# Shaping a nanobody against a histidine kinase

The target was a histidine kinase from Oceanospirillaceae, possibly a single domain of it: MSQLAAHFDQEALSMLQEVMDDEFPELVDVYLRDSDQRLPLLHQAIAAESADDIRELAHSFKGASSNVSAHVLAELCFGLEKAGRDNELANVQEQLSDIEREYHQVKSLLQGMING

The starting nanobody, numbered sequentially rather than by an antibody scheme, was: QVQLQESGGGLVQAGGSLRLSCAASGRTFVLRAMGWFRQAPGKEREFVAAVNWKDGKTYNADSVKGRFTISRDNAKNTVSLQMNSLKPEDTAVYYCAASFLVRYSDDYYVYWGQGTQVTVSS

The predicted pose of the binder on its target:
Amino acid sequence: MSQLAAHFDQEALSMLQEVMDDEFPELVDVYLRDSDQRLPLLHQAIAAESADDIRELAHSFKGASSNVSAHVLAELCFGLEKAGRDNELANVQEQLSDIEREYHQVKSLLQGMING
Amino acid sequence: QVQLQESGGGLVQAGGSLRLSCAASGRTFVLRAMGWFRQAPGKEREFVAAVNWKDGKTYNADSVKGRFTISRDNAKNTVSLQMNSLKPEDTAVYYCAASFLVRYSDDYYVYWGQGTQVTVSS
Repeated sequence: MSQLAAHFDQEALSMLQEVMDDEFPELVDVYLRDSDQRLPLLHQAIAAESADDIRELAHSFKGASSNVSAHVLAELCFGLEKAGRDNELANVQEQLSDIEREYHQVKSLLQGMING
Repeated sequence: QVQLQESGGGLVQAGGSLRLSCAASGRTFVLRAMGWFRQAPGKEREFVAAVNWKDGKTYNADSVKGRFTISRDNAKNTVSLQMNSLKPEDTAVYYCAASFLVRYSDDYYVYWGQGTQVTVSS
């Protein structure tokens, strides 16, 4: 399995690159800048036990990750969104750790794509 | 960071009109989709209308075609939703939303406003 296939829907990613054309690097830059900022906000929301903030931030992260075809990350974000929606916060710190680990892989791969 | 703020909601009689506006700050041109969703009490949030900011094409849900018109103002970085021939079933909180590409599912929209209430009395 290719490194991209472990983290992305490759067909969707190729279609995104085609549609965005020469704007794809800026899309990646916007996604990474915003997502880098989402992580500390999620830590703060979990520390505050704010189910609504967790849900909203996770929904946004899910939407952004779906747009860049990072379906594994999007599914992890959906799990955190559901936890916030259902006010079931027992495991949200572990869920965020999984999201951070997957995001690190997604970020590295996207950066490689726009620098190559 | 992109921030969206809605305005223009309120109470209106059936058959009336209302104009919603959404101001965006921090927006970049790669955010090609901007538009509106709505959520009625006890319902899932549903697509209403969107504009592709790059080519100006507009998209409307079937339930509002012919009644609602979305428009953009590039100079003010805003979109507006003109809502005519309003019906009681149009009663909902209306949310401005933005994303990279126009999609009909709430799941793809990344940036959201706080919502503005529209109430249509019968």

All structures and binding effects described here were computed, and none were measured.

## 1. M34V and V110A

The M34V/V110A variant was predicted to be a better binder than the starting design and became the incumbent. In CDR3, Ala110 kept valine's backbone hydrogen bond to target Ser60 and its contact with target Ala64, while binder Phe100 gained contact with target Tyr31. Binder position 34, in CDR1, made no lasting contact either way. A smaller residue 110 may have let the loop settle closer, but neither mutation was tested alone.

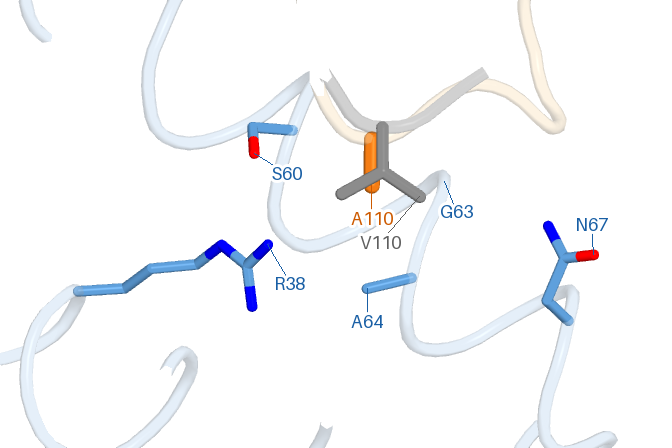
V110A, with the old side chain gray, the new one orange, and target residues including Ser60 and Ala64 blue. Only one of the repeated predictions is pictured each time, with dashes for its possible hydrogen bonds; a bond that most other predictions lack is treated as absent in the text.

## 2. F100D, R103N and D107S

With F100D, R103N and D107S in CDR3, predicted binding dropped sharply. No reliable complex emerged. Binder Phe100 had rested against target Leu27, Val30, Tyr31 and Asn67, so burying a charge in that largely hydrophobic patch was plausibly costly. Binder Asp107 had formed a salt bridge with target Lys62, whereas Arg103 had no stable partner.

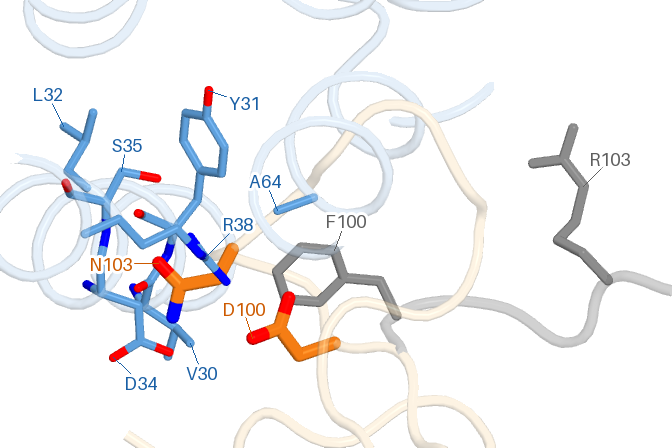
F100D and R103N, overlaid on the earlier pose, with target Val30, Tyr31 and Asp34.

## 3. F100W, R103E and Y104G

The F100W/R103E/Y104G complex was modelled as far less tight than the incumbent's. Its geometry was uncertain. Of these binder positions, only 100 had consistently touched the target, and tryptophan may have been too bulky there. Glycine could also have loosened CDR3.

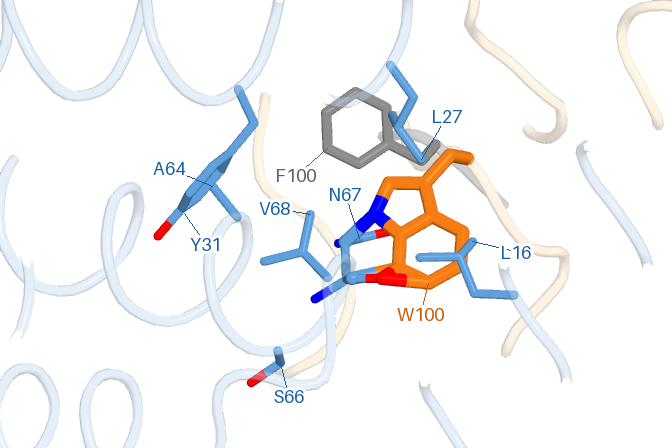
F100W with target Leu27, Tyr31 and Asn67.

## 4. F29S, F100M, R103E and Y108W

The variant carrying F29S, F100M, R103E and Y108W was a better predicted binder than the incumbent and replaced it. Binder Met100 lay against target Leu27, Val30 and Asn67 and added a backbone hydrogen bond to that asparagine. Binder Trp108 preserved tyrosine's contacts with target Ser66 and Asn67, and Glu103 stayed out of the interface.

In CDR1, position 29 remained marginal, but binder Arg27 gained salt bridges to target Glu26 and Asp29. Flexible methionine and broad tryptophan may have fitted the helical surface better, although no mutation could be credited individually.

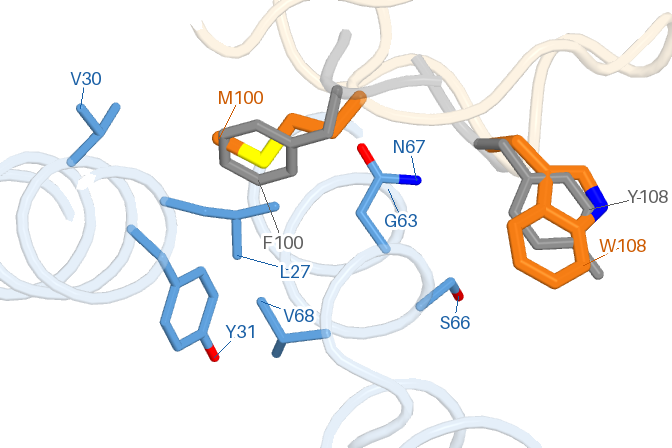
F100M and Y108W with target Leu27, Val30, Ser66 and Asn67.

## 5. A33G, V102F and D107W

With A33G, V102F and D107W, modelled binding rose, and all three were carried forward. Binder Trp107 gave up aspartate's salt bridge to target Lys62, but lay against both that lysine and target Phe78 and hydrogen-bonded to target Ser66. Binder Ala110 also gained packing against target Ser60 and Gly63.

An indole can cover a lysine's aliphatic stem while donating a hydrogen bond, which may explain the gain. Binder positions 33 and 102 had no persistent contacts, though indirect effects remained possible.

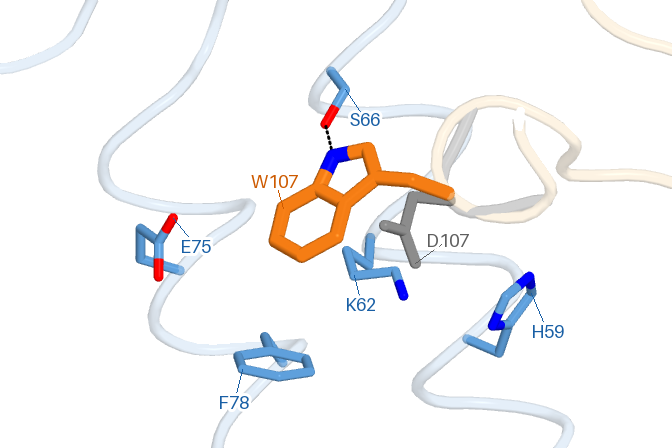
D107W with target Lys62, Ser66 and Phe78.

## 6. R27N, S29D and V30D

The R27N/S29D/V30D variant was computed to bind far less tightly than the incumbent. It could not be placed reliably. Binder Arg27 had paired with target Glu26 and Asp29, and binder Val30 had touched target Glu26, Leu27 and Val30. The new CDR1 aspartates were probably repelled by this acidic stretch.

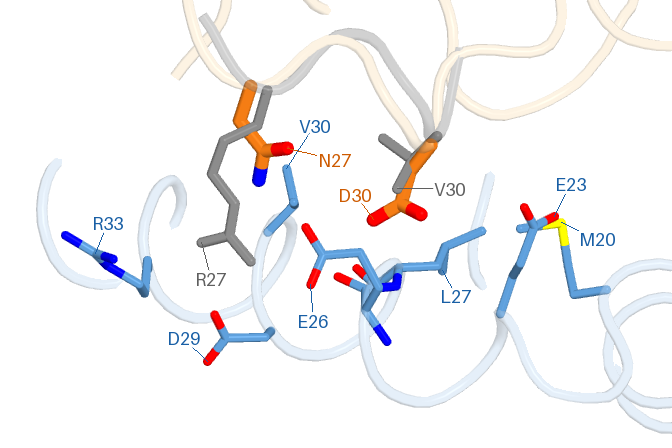
R27N and V30D, overlaid on the earlier pose, with target Glu26, Leu27 and Asp29.

## 7. S29F, Y104F, W107D and W108Y

The S29F/Y104F/W107D/W108Y variant was a worse predicted binder than the incumbent. Binder Asp107 recovered the salt bridge to target Lys62 but lost tryptophan's contacts with target Phe78 and Ser66. Binder Tyr108 kept its position's contacts, Phe29 leaned on target Glu26, and Phe104 found no partner. The result suggested that aromatic coverage at 107 was worth more than an ion pair.

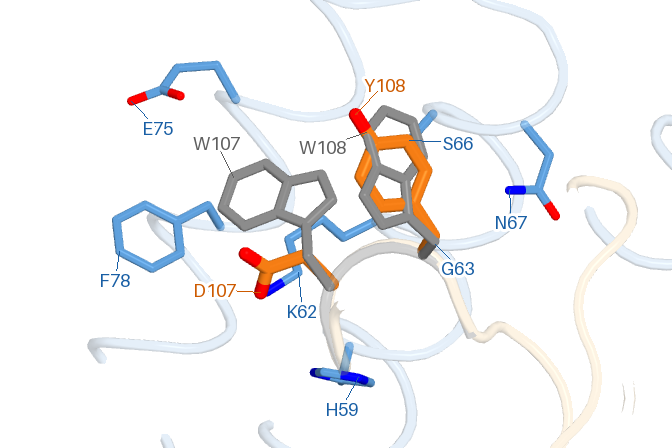
W107D and W108Y with target Lys62, Ser66, Asn67 and Phe78.

## 8. L101D and Y111F

With L101D and Y111F, computed binding fell steeply. No dependable structure resulted. Binder Leu101 had touched target Asn67, and binder Tyr111 had hydrogen-bonded to target Asp34. Either the new charge near the hydrophobic patch or the missing hydroxyl could have been responsible.

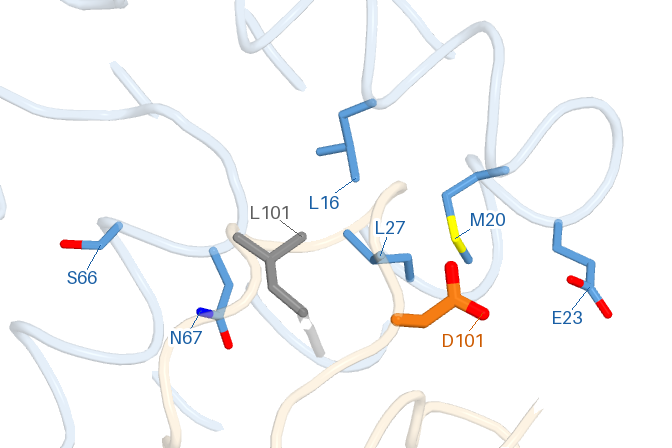
L101D, overlaid on the earlier pose, with target Leu16, Met20, Leu27 and Asn67.

## 9. M100F, D106A, W107D and W108F

The M100F/D106A/W107D/W108F complex was predicted to be much weaker than the incumbent's. Binder Phe100 reached additional target residues, Val30 and Val68, while Ala106 and Phe108 kept their backbone hydrogen bonds. However, binder position 107 lost target Phe78 and Ser66, and Ala110 lost its packing against target Ser60 and Gly63. Broader contact at 100 apparently did not compensate.

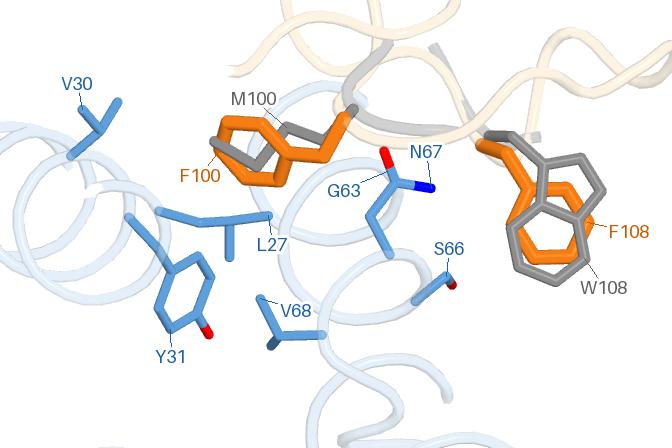
M100F and W108F with target Leu27, Tyr31, Ser66 and Val68.

## 10. S29T, D106E and Y109V

The S29T/D106E/Y109V variant was modelled as a far worse binder than the incumbent. Its placement was unresolved, and the earlier contacts explained little: binder Ser29 and Tyr109 had only grazed the target, and Asp106 had made a backbone hydrogen bond to target His59.

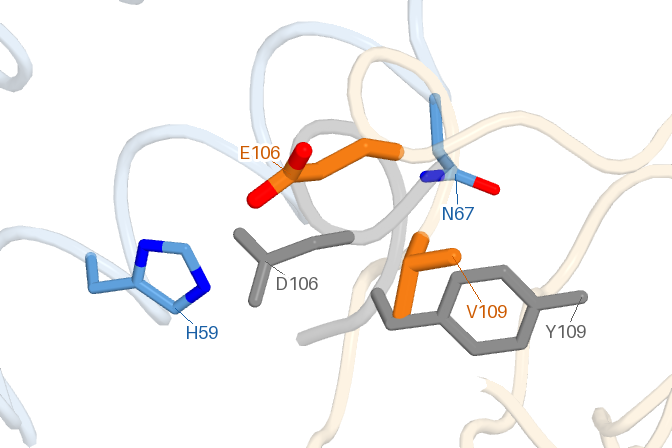
D106E and Y109V with target His59 and Asn67.

## 11. D55G, S99G, M100F and W107D

With D55G, S99G, M100F and W107D, predicted binding dropped greatly. No trustworthy arrangement was found. The mutations removed binder Ser99, which had hydrogen-bonded to target Asn67, and the Trp107 ring that had covered target Lys62 and Phe78. Both losses plausibly mattered, as might the exchange at 100. Binder Asp55, in CDR2, had made no stable contact.

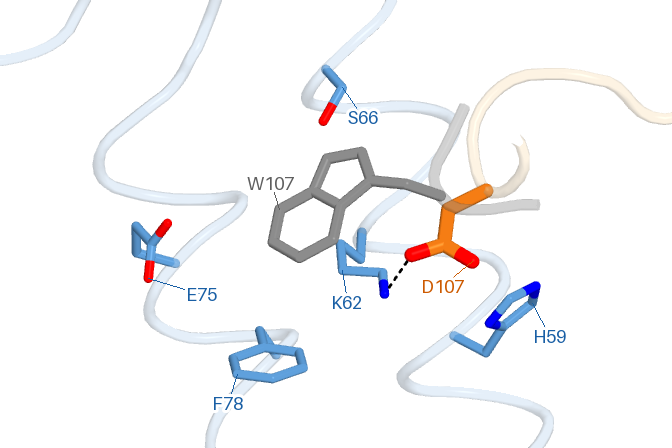
W107D with target Lys62, Ser66 and Phe78.

## 12. R27Y, S29T, R32Y and L101V

The R27Y/S29T/R32Y/L101V complex was computed to be less tight than the incumbent's. Binder Tyr32 touched target Val19, replacing arginine's contact with target Met20 and salt bridge to target Glu23. Binder position 27 also lost its salt bridges, although Thr29 hydrogen-bonded to target Glu26 and Val101 still met target Asn67. Removing both arginines probably left CDR1 a poorer match for the acidic surface.

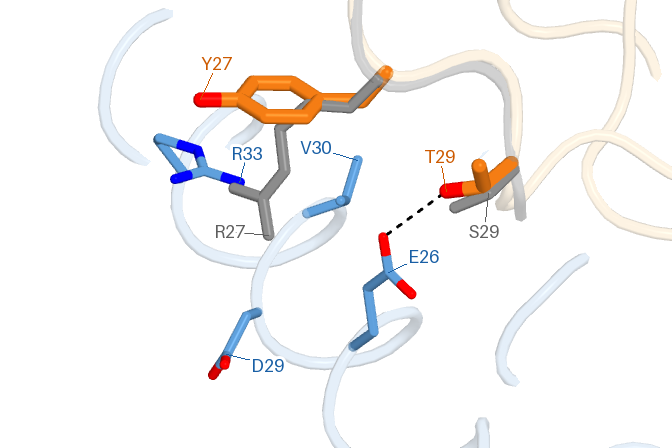
R27Y and S29T with target Glu26, Asp29 and Val30.

## 13. S99G and A110G

The S99G/A110G variant was a much poorer predicted binder than the incumbent. Its binding mode was uncertain. Binder Ser99 had bonded to target Asn67, and Ala110 had nestled against target Ser60, Gly63 and Ala64. Glycines may have sacrificed these interactions and made CDR3 too flexible.

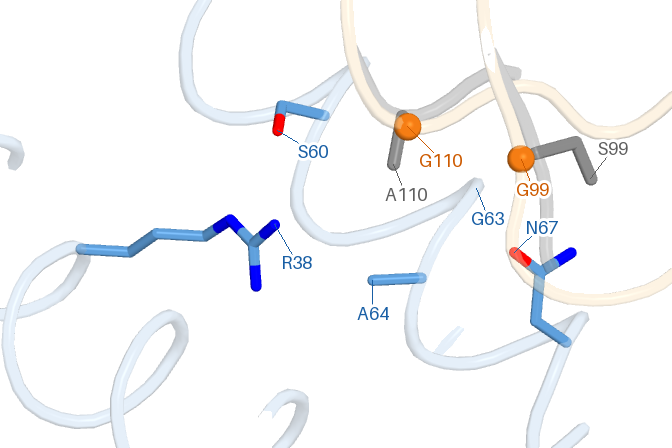
A110G and S99G, overlaid on the earlier pose, with target Ser60, Gly63, Ala64 and Asn67.

## 14. M100F and W108Y

With M100F and W108Y, modelled binding declined. Binder Phe100 touched more of the target than methionine had, adding target Val30, Ala64 and Val68. Yet binder Tyr108 lost the backbone hydrogen bond to target Asn67, and Ala110 lost target Gly63. The rigid phenyl ring or the smaller residue 108 may have shifted the loop.

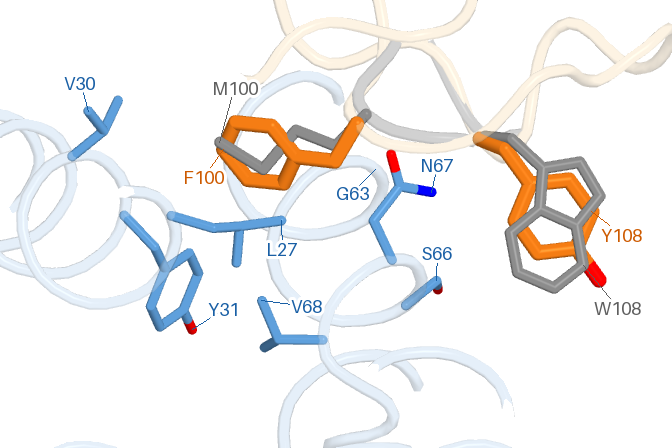
M100F and W108Y with target Val30, Gly63, Asn67 and Val68.

## 15. R27W, S29F, R32N and L101A

The R27W/S29F/R32N/L101A variant was predicted to bind far less tightly than the incumbent. Binder Trp27 and Asn32 held no lasting contacts where the arginines had formed salt bridges, and Ala101 only brushed target Asn67. Contact between binder Phe29 and target Glu26 apparently could not offset these losses.

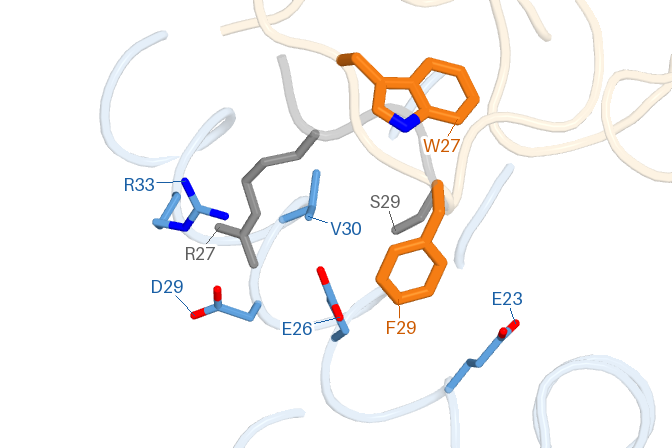
R27W and S29F with target Glu23, Glu26 and Asp29.

## 16. R27Q and L101I

The R27Q/L101I variant was predicted to be about as good a binder as the incumbent, which stayed in place. Binder Gln27 lost the salt bridges but still touched target Val30, and it hydrogen-bonded to target Arg33, whose like charge had sat close to the old arginine. Binder Ile101 kept contact with target Asn67. The salt bridges at 27 thus seemed replaceable, hinting that Arg32 or a full-sized residue 101 mattered more in variants 12 and 15.

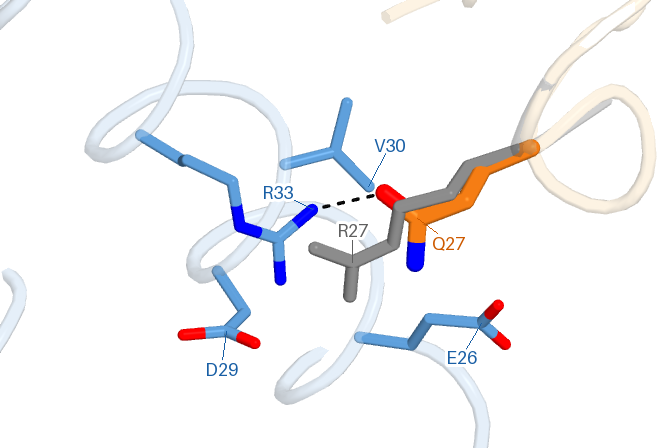
R27Q with target Glu26, Asp29, Val30 and Arg33.

## What the target wanted

The best design was variant 5, predicted to bind far better than the start. It carried F29S, A33G, M34V, F100M, V102F, R103E, D107W, Y108W and V110A.

Its sequence was: QVQLQESGGGLVQAGGSLRLSCAASGRTSVLRGVGWFRQAPGKEREFVAAVNWKDGKTYNADSVKGRFTISRDNAKNTVSLQMNSLKPEDTAVYYCAASMLFEYSDWWYAYWGQGTQVTVSS

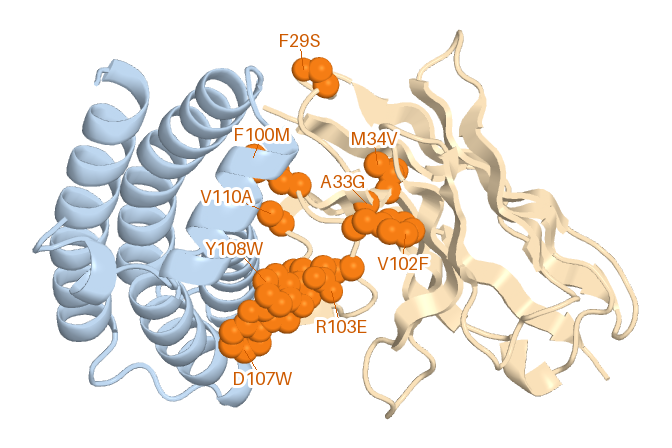
The final complex, with the target pale blue, the binder pale orange, and side chains that differ from the start as orange spheres.

The predictions favored an interface carried mainly by CDR3. Its preferred residues were a flexible, hydrophobic Met100 against target Leu27 and Tyr31, Trp107 across target Lys62 and Phe78, Trp108 beside target Ser66, and a small Ala110 against target Gly63 and Ala64. Leucine or isoleucine suited binder position 101, and the best designs retained Ser99 and Tyr111 as hydrogen-bond partners for target Asn67 and Asp34.

Along the target's acidic stretch, the favored designs kept binder Arg32 and Lys54 at target Glu23, with arginine or glutamine at binder position 27. Because mutations always came in groups, these preferences remained inferences. The predictions argued against acidic residues in CDR1's contact face, aspartate at 100 or 101, tryptophan at 100, glycines at 99 and 110, and trading the ring at 107 for a salt bridge.